The target is an L,D-TPase catalytic domain-containing protein from Lactiplantibacillus.

Target sequence: MKNYRNTAWTATQKTYITKNGKRCLYYWVHNGANGASGWIWHGFLKPIKNSQAAMVSQLNVARNARQIVTVVQSGKSTATLRLWEKNRGLSWRNTLTASSRIGGSGIGYSREGSSRTPIGTYHLSFAFGKAAHVRTNGIGYRQIQKNSYWIEDLKDRQYNTWQNRKWANNKNEHLIDYTKAAPRNQYQLAVVMDNHGQNNGSGFFIHVRNQWATQGCVSISLGSMQKLVSKLSTRAYVTNVQYATQLCKLLSY

Starting nanobody, numbered sequentially along the chain: EVQLVESGGGLVQTGGSLRLSCTASGSNFNLKWMGWYRQVPGTQYELVAGILDGVITYYEDSVKGRFTISRDNAKNTLYLQMNSLKPEDTGMYYCAGSRRSSHPHSWGQGTQVTVSS

Structure prediction before any mutation:
């Protein structure tokens, strides 16, 4: 690391290595400017920012975003969700904190069937739900109809999209089935995490929770979903990370 | 409506084995994804193992190499073979199924697994 003193890094993985009977924390780090990557002991790194509000300001999307949702894993299938809203002075305020259930396999690199919440940053493209009307801050909203589907058939040209179809069979997710009482309450209210152009699975939403880990979505209480959606504009993003330091770059020394 | 019934739980010594079974019945039987969850009392329900399309499997890291999930479509039964059991495997085990890969649609009532030191 001597050749990389005072270098800014993005941490994307962590591991513990036992040395002399002690568990030592290491990060896999990457520098986008020079392309260097490697495992570094955490003691040689410090966050460039020291608060989550400041870390959020370092995300690539922060320049254009009005809202950023952070989802930071807290257990095997649990996370803390926070809503950050940009103030006039370009600072970020935490306006919602909620306990979340996430994919049963946690946050990480996802593919169809992985039960993993997709790591990374995604545009929140539109909200949808059972109610005819919901309060928003400009994000689009779609009411679920009897013929509303999320297309999950890999052979369908409309894979991973919302479609209203007069004829549809059981290969696709029939959205109205999840507008019921728990445990089929997930789509009382939801927001799409837009992962189009990526080969990491289908049907990733932030939605209403039940007591179970999801198969990749992020879930919070109905009340938290209503508050969240009420604040979302067309320039809203979610970032899913395994630990808080993934929200910002780390400075080696 | 699909009904799921677990069986095969019990008390076992550390290092022992158990095989859990989950039989599916009901009017709509085509469960694309099935899985096993467990709950240690006072904790959240956690995914232990899952199987998609009868072939694509996933395991929690702590059970990899010790547990094997499988499905017998002719008997409409999901299995979890649990070998080299440890006290931390103790919990209530639940079968879950989904017609789609997005969300579990049906859950069983659970079967208790207790691993003594």
């Amino acid at each position: 690391m001597k050749n990389y003193r005072n270098t800014a890094w993005t941490a994307t993985q962590k591991t513990y290595i036992t040395k002399n009977g002690k568990r030592c924390l290491y990060y896999w780090v990457h520098n986008g400017a020079n392309g260097a990557s490697g495992w570094i002991w955490h003691g040689f790194l410090k966050p460039i920012k020291n608060s989550q509000a400041a870390m959020v300001s370092q995300l690539n999307v922060a320049r254009n975003a009005r809202q950023i949702v952070t989802v930071v894993q807290s257990g095997k299938s649990t996370a803390t969700l926070r809503l950050w809203e940009k103030n006039r002075g370009l600072s970020w305020r935490n306006t919602l904190t909620a306990s979340s259930r996430i994919g049963g396999s946690g946050i990480g690199y996802s593919r169809e069937g992985s039960s993993r919440t997709p790591i990374g940053t995604y545009h929140l493209s539109f909200a949808f739900g059972k109610a005819a009307h919901v309060r928003t801050n400009g994000i689009g909203y779609r009411q679920i109809q009897k013929n509303s589907y999320w297309i999950e058939d890999l052979k369908d040209r409309q894979y991973n999209t919302w479609q209203n179809r007069k004829w549809a069979n059981n290969k696709n997710e029939h959205l109205i089935d999840y507008t019921k009482a728990a445990p089929r309450n997930q789509y009382q209210l939801a927001v799409v995490m837009d992962n189009h152009g990526q080969n990491n699975g289908s049907g990733f939403f932030i939605h209403v929770r039940n007591q179970w880990a999801t198969q990749g979505c992020v879930s919070i209480s109905l009340g938290s979903m209503q508050k969240l959606v009420s604040k979302l504009s067309t320039r809203a993003y979610v970032t899913n990370v395994q630990y808080a330091t993934q929200l910002c770059k780390l400075l080696s020394y | 409506e699909v009904q799921l019934v677990e069986s095969g739980g019990g008390l076992v010594q550390t290092g022992g084995s158990l095989r859990l079974s989950c039989t599916a019945s009901g009017s709509n039987f085509n469960l694309k994804w099935m899985g096993w969850y467990r709950q240690v009392p006072g904790t959240q329900y956690e995914l232990v193992a899952g199987i998609l399309d009868g072939v694509i499997t996933y395991y929690e890291d702590s059970v990899k190499g010790r547990f094997t999930i499988s499905r017998d479509n002719a008997k409409n039964t999901l299995y979890l073979q649990m070998n080299s059991l440890k006290p931390e495997d103790t919990g209530m085990y639940y079968c879950a199924g989904s017609r789609r890969s997005s969300h579990p649609h049906s859950w069983g009532q659970g079967t208790q697994v207790t691993v003594s030191s």

Every verdict on binding here comes from assessing a predicted structure, so structures and outcomes alike are computed, not measured.

## Variant 1: S102P

The starting nanobody is the first template, the design to beat. What does S102P, a rigid proline in its CDR3 loop, do?

Prediction: It is expected to hurt. Binder Ser102 hydrogen-bonds to target Glu173, whereas proline has no hydrogen-bond donor. The variant cannot be placed reliably on the target, so its contacts are unknown.

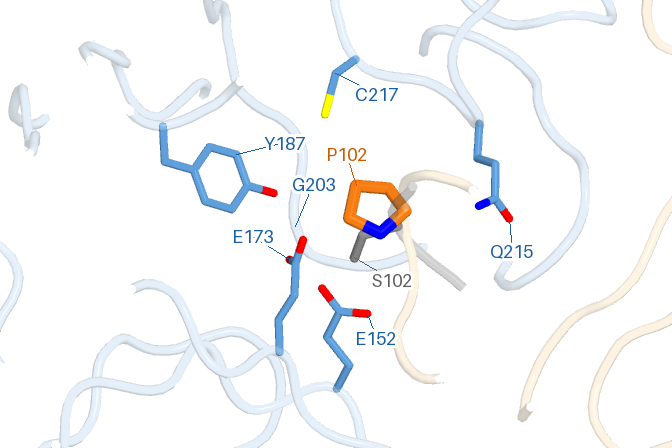
S102P, with the old side chain gray, the new one orange, and target residues including Glu173 and Gln215 blue. Each close-up shows one of several predicted models, with close polar atoms joined by dashes; some don't hold up in repeat predictions, and the text doesn't count them.

## Variant 2: S102A

How does S102A, which removes only the hydroxyl, compare with the template?

Prediction: This is a predicted loss, with no dependable binding arrangement. The hydrogen bond to target Glu173 may matter in this template.

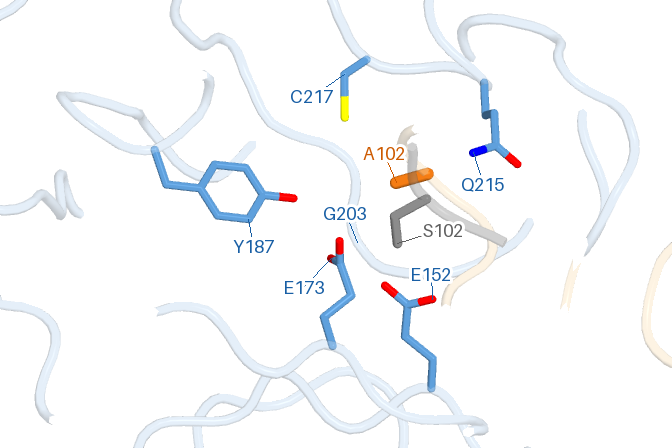
S102A near target Glu152, Glu173 and Gln215.

## Variant 3: S102I

What about a branched hydrocarbon, through S102I?

Prediction: Isoleucine is also expected to hurt, and the binder's placement is uncertain. None of these three nonpolar side chains can hydrogen-bond to target Glu173, a plausible shared cause. Ser102 stays.

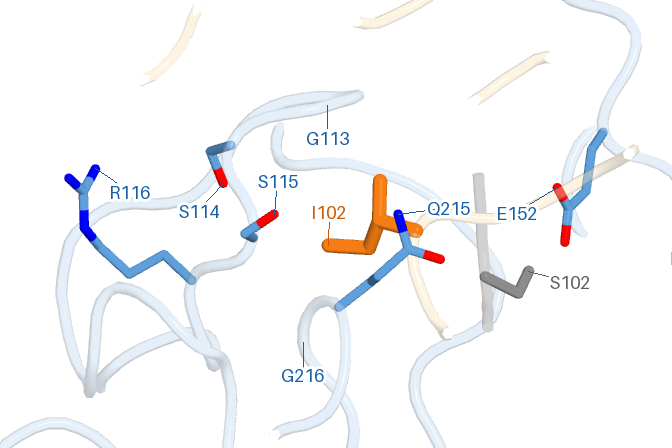
S102I laid onto the template's pose, with target residues including Ser114, Glu152 and Gln215.

## Variant 4: R100K

R100K exchanges one positive CDR3 side chain for another. What follows?

Prediction: A loss is predicted, so arginine remains. Binder Arg100 only grazes target Glu152 and Gln215, yet the lysine variant has no convincing fit. Such light contacts do not explain the result.

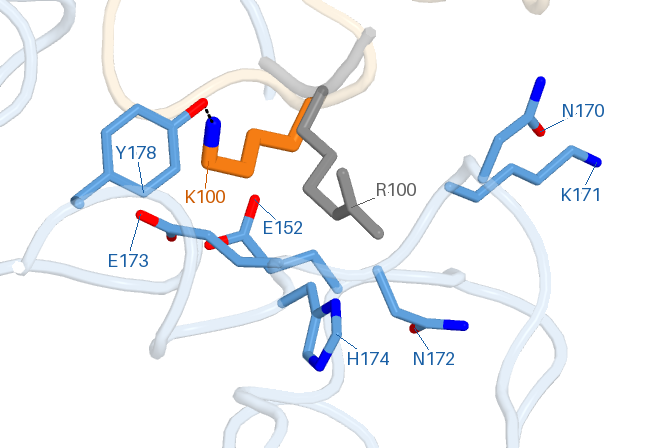
R100K with target Glu152, Tyr178 and the stretch from Asn170 to His174.

## Variant 5: H105L

What happens when H105L puts leucine in place of a polar CDR3 ring?

Prediction: A predicted gain makes this the new template. Binder His105 lay against target Arg184 and hydrogen-bonded to it through the backbone. Leu105 instead rests against Asp177 and Tyr178 in a target helix, where the tyrosine ring probably suits a nonpolar neighbor.

Binder Ser102 loses its bond to target Glu173, but binder His103 gains a backbone hydrogen bond to target Tyr178, and binder Trp107 now meets target Arg184.

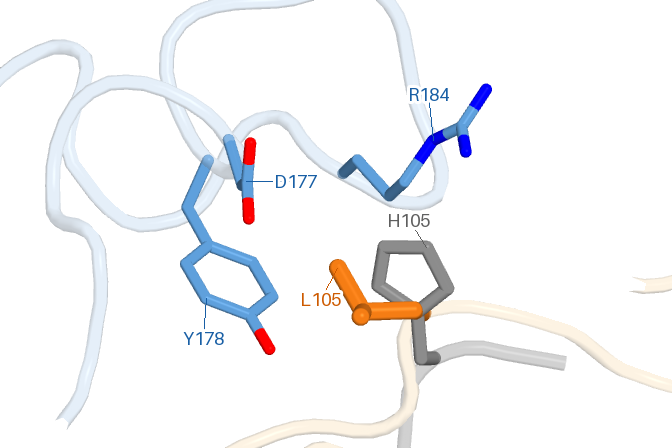
H105L beside target Asp177, Tyr178 and Arg184.

## Variant 6: S102K

With Leu105 in place, how does the long, positive side chain of S102K fare?

Prediction: No real change is expected, and the template stands. Binder Ser102 here makes a backbone hydrogen bond to target Gln215. Lys102 lies along target Gly203 and Gln215 and hydrogen-bonds to the backbone of Ser202, while binder Trp33 gains a bond to Gln215. The added contacts bring no clear advantage.

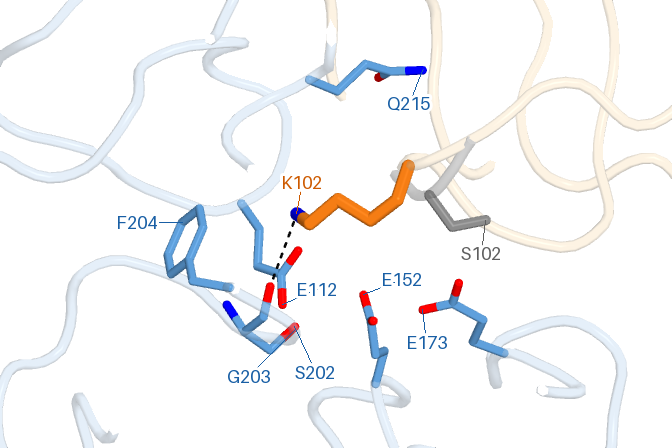
S102K with target residues including Ser202, Gly203 and Gln215.

## Variant 7: L105R

What does a positive charge do at CDR3 position 105, through L105R?

Prediction: It is expected to hurt badly, so leucine stays. The packing of binder Leu105 against target Asp177 and Tyr178 gives way to an uncertain placement. Although arginine could pair with aspartate, its length or repulsion from target Arg184 may count against it.

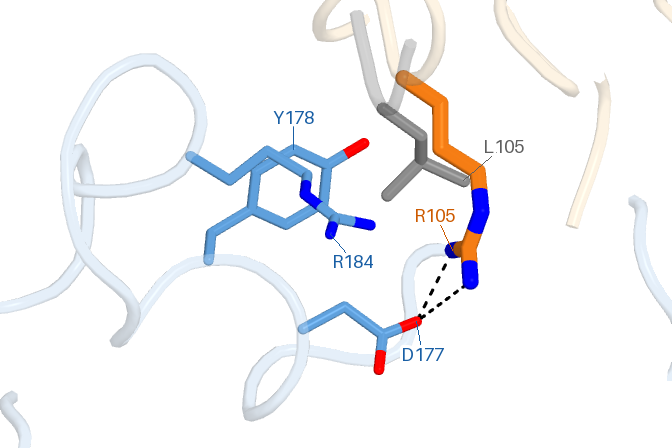
L105R among target Asp177, Tyr178 and Arg184.

## Variant 8: N30R

In CDR1, N30R trades a short amide for a long, charged chain. How does that go?

Prediction: The result is about even, and the replacement is not kept. Binder Asn30 touches target Asn170 and makes a backbone hydrogen bond to it, while Arg30 merely brushes it. Binder Ser102 regains its bond to target Glu173 as binder Trp107 leaves target Arg184, so the changes may cancel.

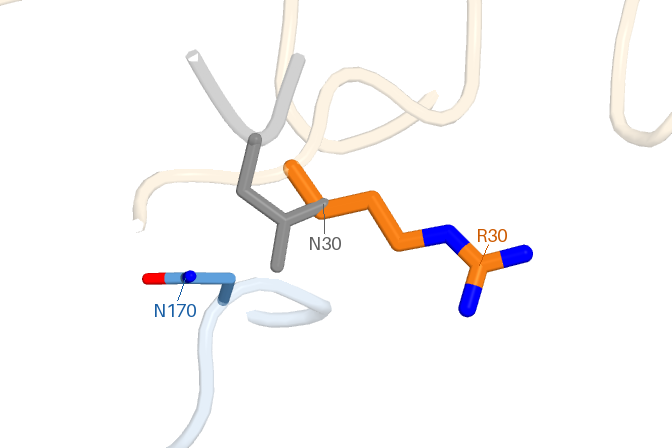
N30R next to target Asn170.

## Variant 9: S102G

What if S102G removes this CDR3 side chain altogether?

Prediction: Predicted binding is essentially unchanged, and serine is retained. Glycine keeps the backbone hydrogen bond to target Gln215, which needs no side chain. The hydroxyl seems dispensable in this template, where it no longer bonds to target Glu173.

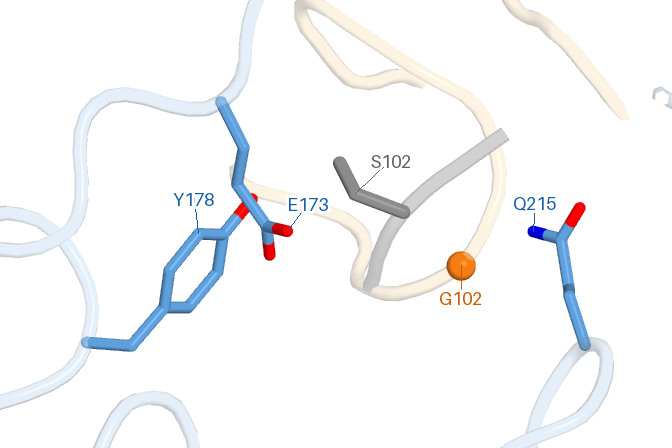
S102G with target Glu173, Tyr178 and Gln215.

## Variant 10: Y58S

Y58S shrinks a CDR2 side chain while keeping a hydroxyl. What is the effect?

Prediction: It is expected to help, and Ser58 joins the template. Binder Tyr58 hydrogen-bonded to the backbone of target Gly104 and leaned on Ser105; the serine sits against target Ser114 instead. Binder Trp33 gains a hydrogen bond to target Gln215, and the backbones of binder Tyr45 and target Gln211 pair up. A smaller residue may let the whole surface settle better.

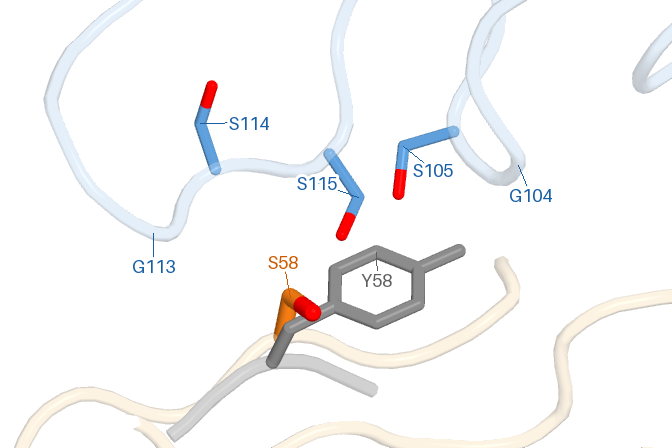
Y58S near target Gly104, Ser105 and Ser114.

## Variant 11: S98I

How does S98I, adding nonpolar bulk near the start of CDR3, turn out?

Prediction: The predicted loss is large, and the template holds. Binder Ser98 hardly reaches target Tyr178 and Gln215. Ile98 presses against Gln215, to which binder Tyr37 gains a hydrogen bond. However, binder Tyr45 loses its backbone pairing with target Gln211 and Ala213, and binder Arg99 loses its salt bridge to target Asp177. The extra bulk may push the partners out of register.

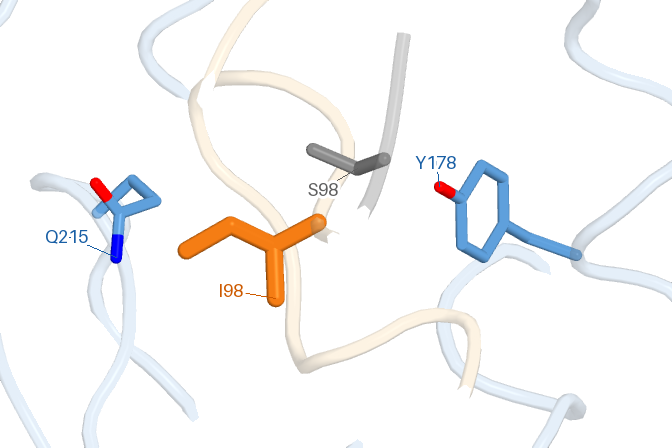
S98I beside target Tyr178 and Gln215.

## Variant 12: R100Y/S102K

What comes of R100Y/S102K, which puts an aromatic ring and a lysine into CDR3 together?

Prediction: The pair brings a large predicted gain, and both are carried forward. Binder Arg100 touched target Glu152 and Lys171, hydrogen-bonding to the Glu152 backbone. Tyr100 nestles against target Asn172, Glu173, His174, Asp177 and Tyr178 and hydrogen-bonds to Asp177. A broad ring with a polar tip plausibly suits this mixed surface.

In the outgoing template, Ser102 touched target Glu173 and bonded to Tyr178 and Gln215. Lys102 lies against Gln215, bonds to Tyr178 through its own backbone, and hydrogen-bonds to the backbone of target Ser202. Binder Tyr59, Ser101 and His103 gain backbone hydrogen bonds, though some contacts go, including the bond from binder Trp33 to target Gln215.

S102K alone was neutral on an earlier template, but R100Y is untested alone, so neither can take sole credit.

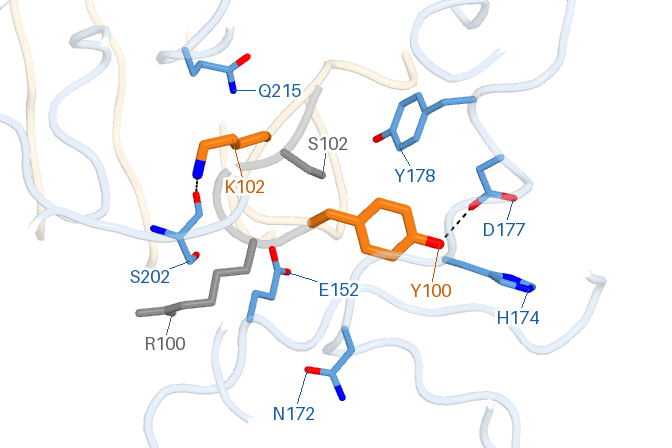
R100Y/S102K with target residues including His174, Asp177, Tyr178 and Ser202.

## Variant 13: L105F

How does a larger, aromatic side chain fare in CDR3 with L105F?

Prediction: This replacement is expected to hurt and is dropped. Binder Leu105 now rests on target Tyr178 and makes a backbone hydrogen bond to Arg184. Phe105 touches both, plus Asp177, but lacks that bond. Binder Trp107 also leaves Arg184, and binder Ser101 loses its backbone bond to target Glu152. The ring may crowd its neighbors.

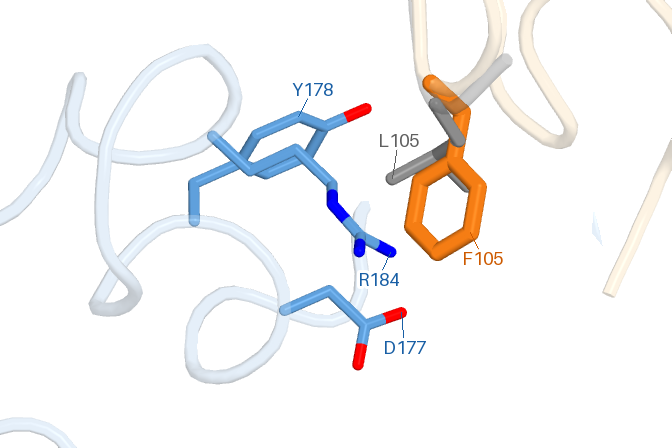
L105F beside target Asp177, Tyr178 and Arg184.

## Variant 14: Y59Q

What happens when Y59Q swaps a CDR2 ring for a flexible amide?

Prediction: A large loss is predicted, leaving the template unchanged. Binder Tyr59 makes a backbone hydrogen bond to target Ser105, while Gln59 has no lasting target contact. Binder Tyr45 also loses its backbone pairing with target Gln211 and Ala213. New contacts from binder Thr57 to target Gly113 and binder Tyr100 to target Lys171 do not compensate. Since glutamine has the same backbone, the ring probably acts indirectly, by supporting the local shape.

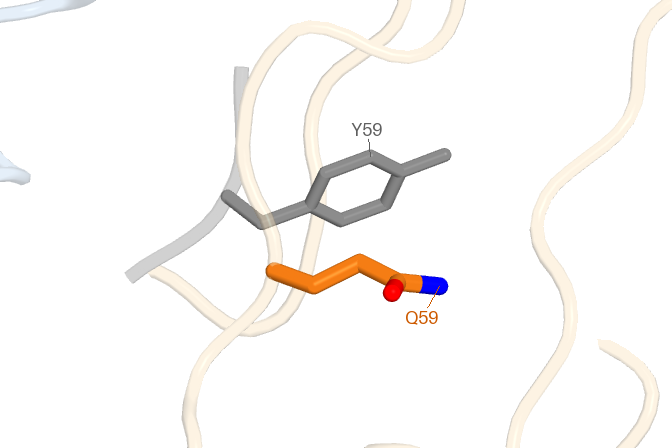
Y59Q, with no target residue close enough to be drawn.

## What the predictions favor

The best design carries Y58S/R100Y/S102K/H105L, a large predicted gain over the start, with a confidently modelled interface.

Final sequence: EVQLVESGGGLVQTGGSLRLSCTASGSNFNLKWMGWYRQVPGTQYELVAGILDGVITSYEDSVKGRFTISRDNAKNTLYLQMNSLKPEDTGMYYCAGSRYSKHPLSWGQGTQVTVSS

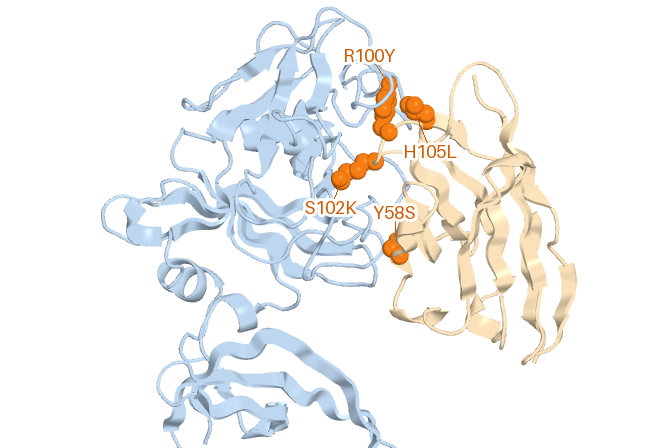
The final complex, with the target pale blue, the binder pale orange and side chains that differ from the start as orange spheres.

The predictions favor a binder that uses its framework as well as its loops. Its aromatic Tyr37, Tyr45, Tyr94 and Trp107 gather around target Trp212, while its acidic Glu1, Glu46 and Glu60 pair with target Arg184, Arg101 and Lys76, respectively. In CDR3, His103 fits against target Tyr178, Gln186, Tyr187 and His207. These roles rest on modelled contacts alone, as none of these positions is varied.

Among the binder positions tested, the predictions favor a medium-sized aliphatic residue at 105 against target Tyr178, tyrosine at 100 together with lysine at 102, small serines at 58 and 98, and tyrosine at 59. They disfavor arginine or phenylalanine at 105, isoleucine at 98, glutamine at 59 and, at least in the starting design, lysine at 100 or proline, alanine or isoleucine at 102. They also suggest preserving the backbone pairing of binder Tyr45 with target Gln211 and Ala213, whose disappearance accompanies large predicted losses even when new contacts form elsewhere.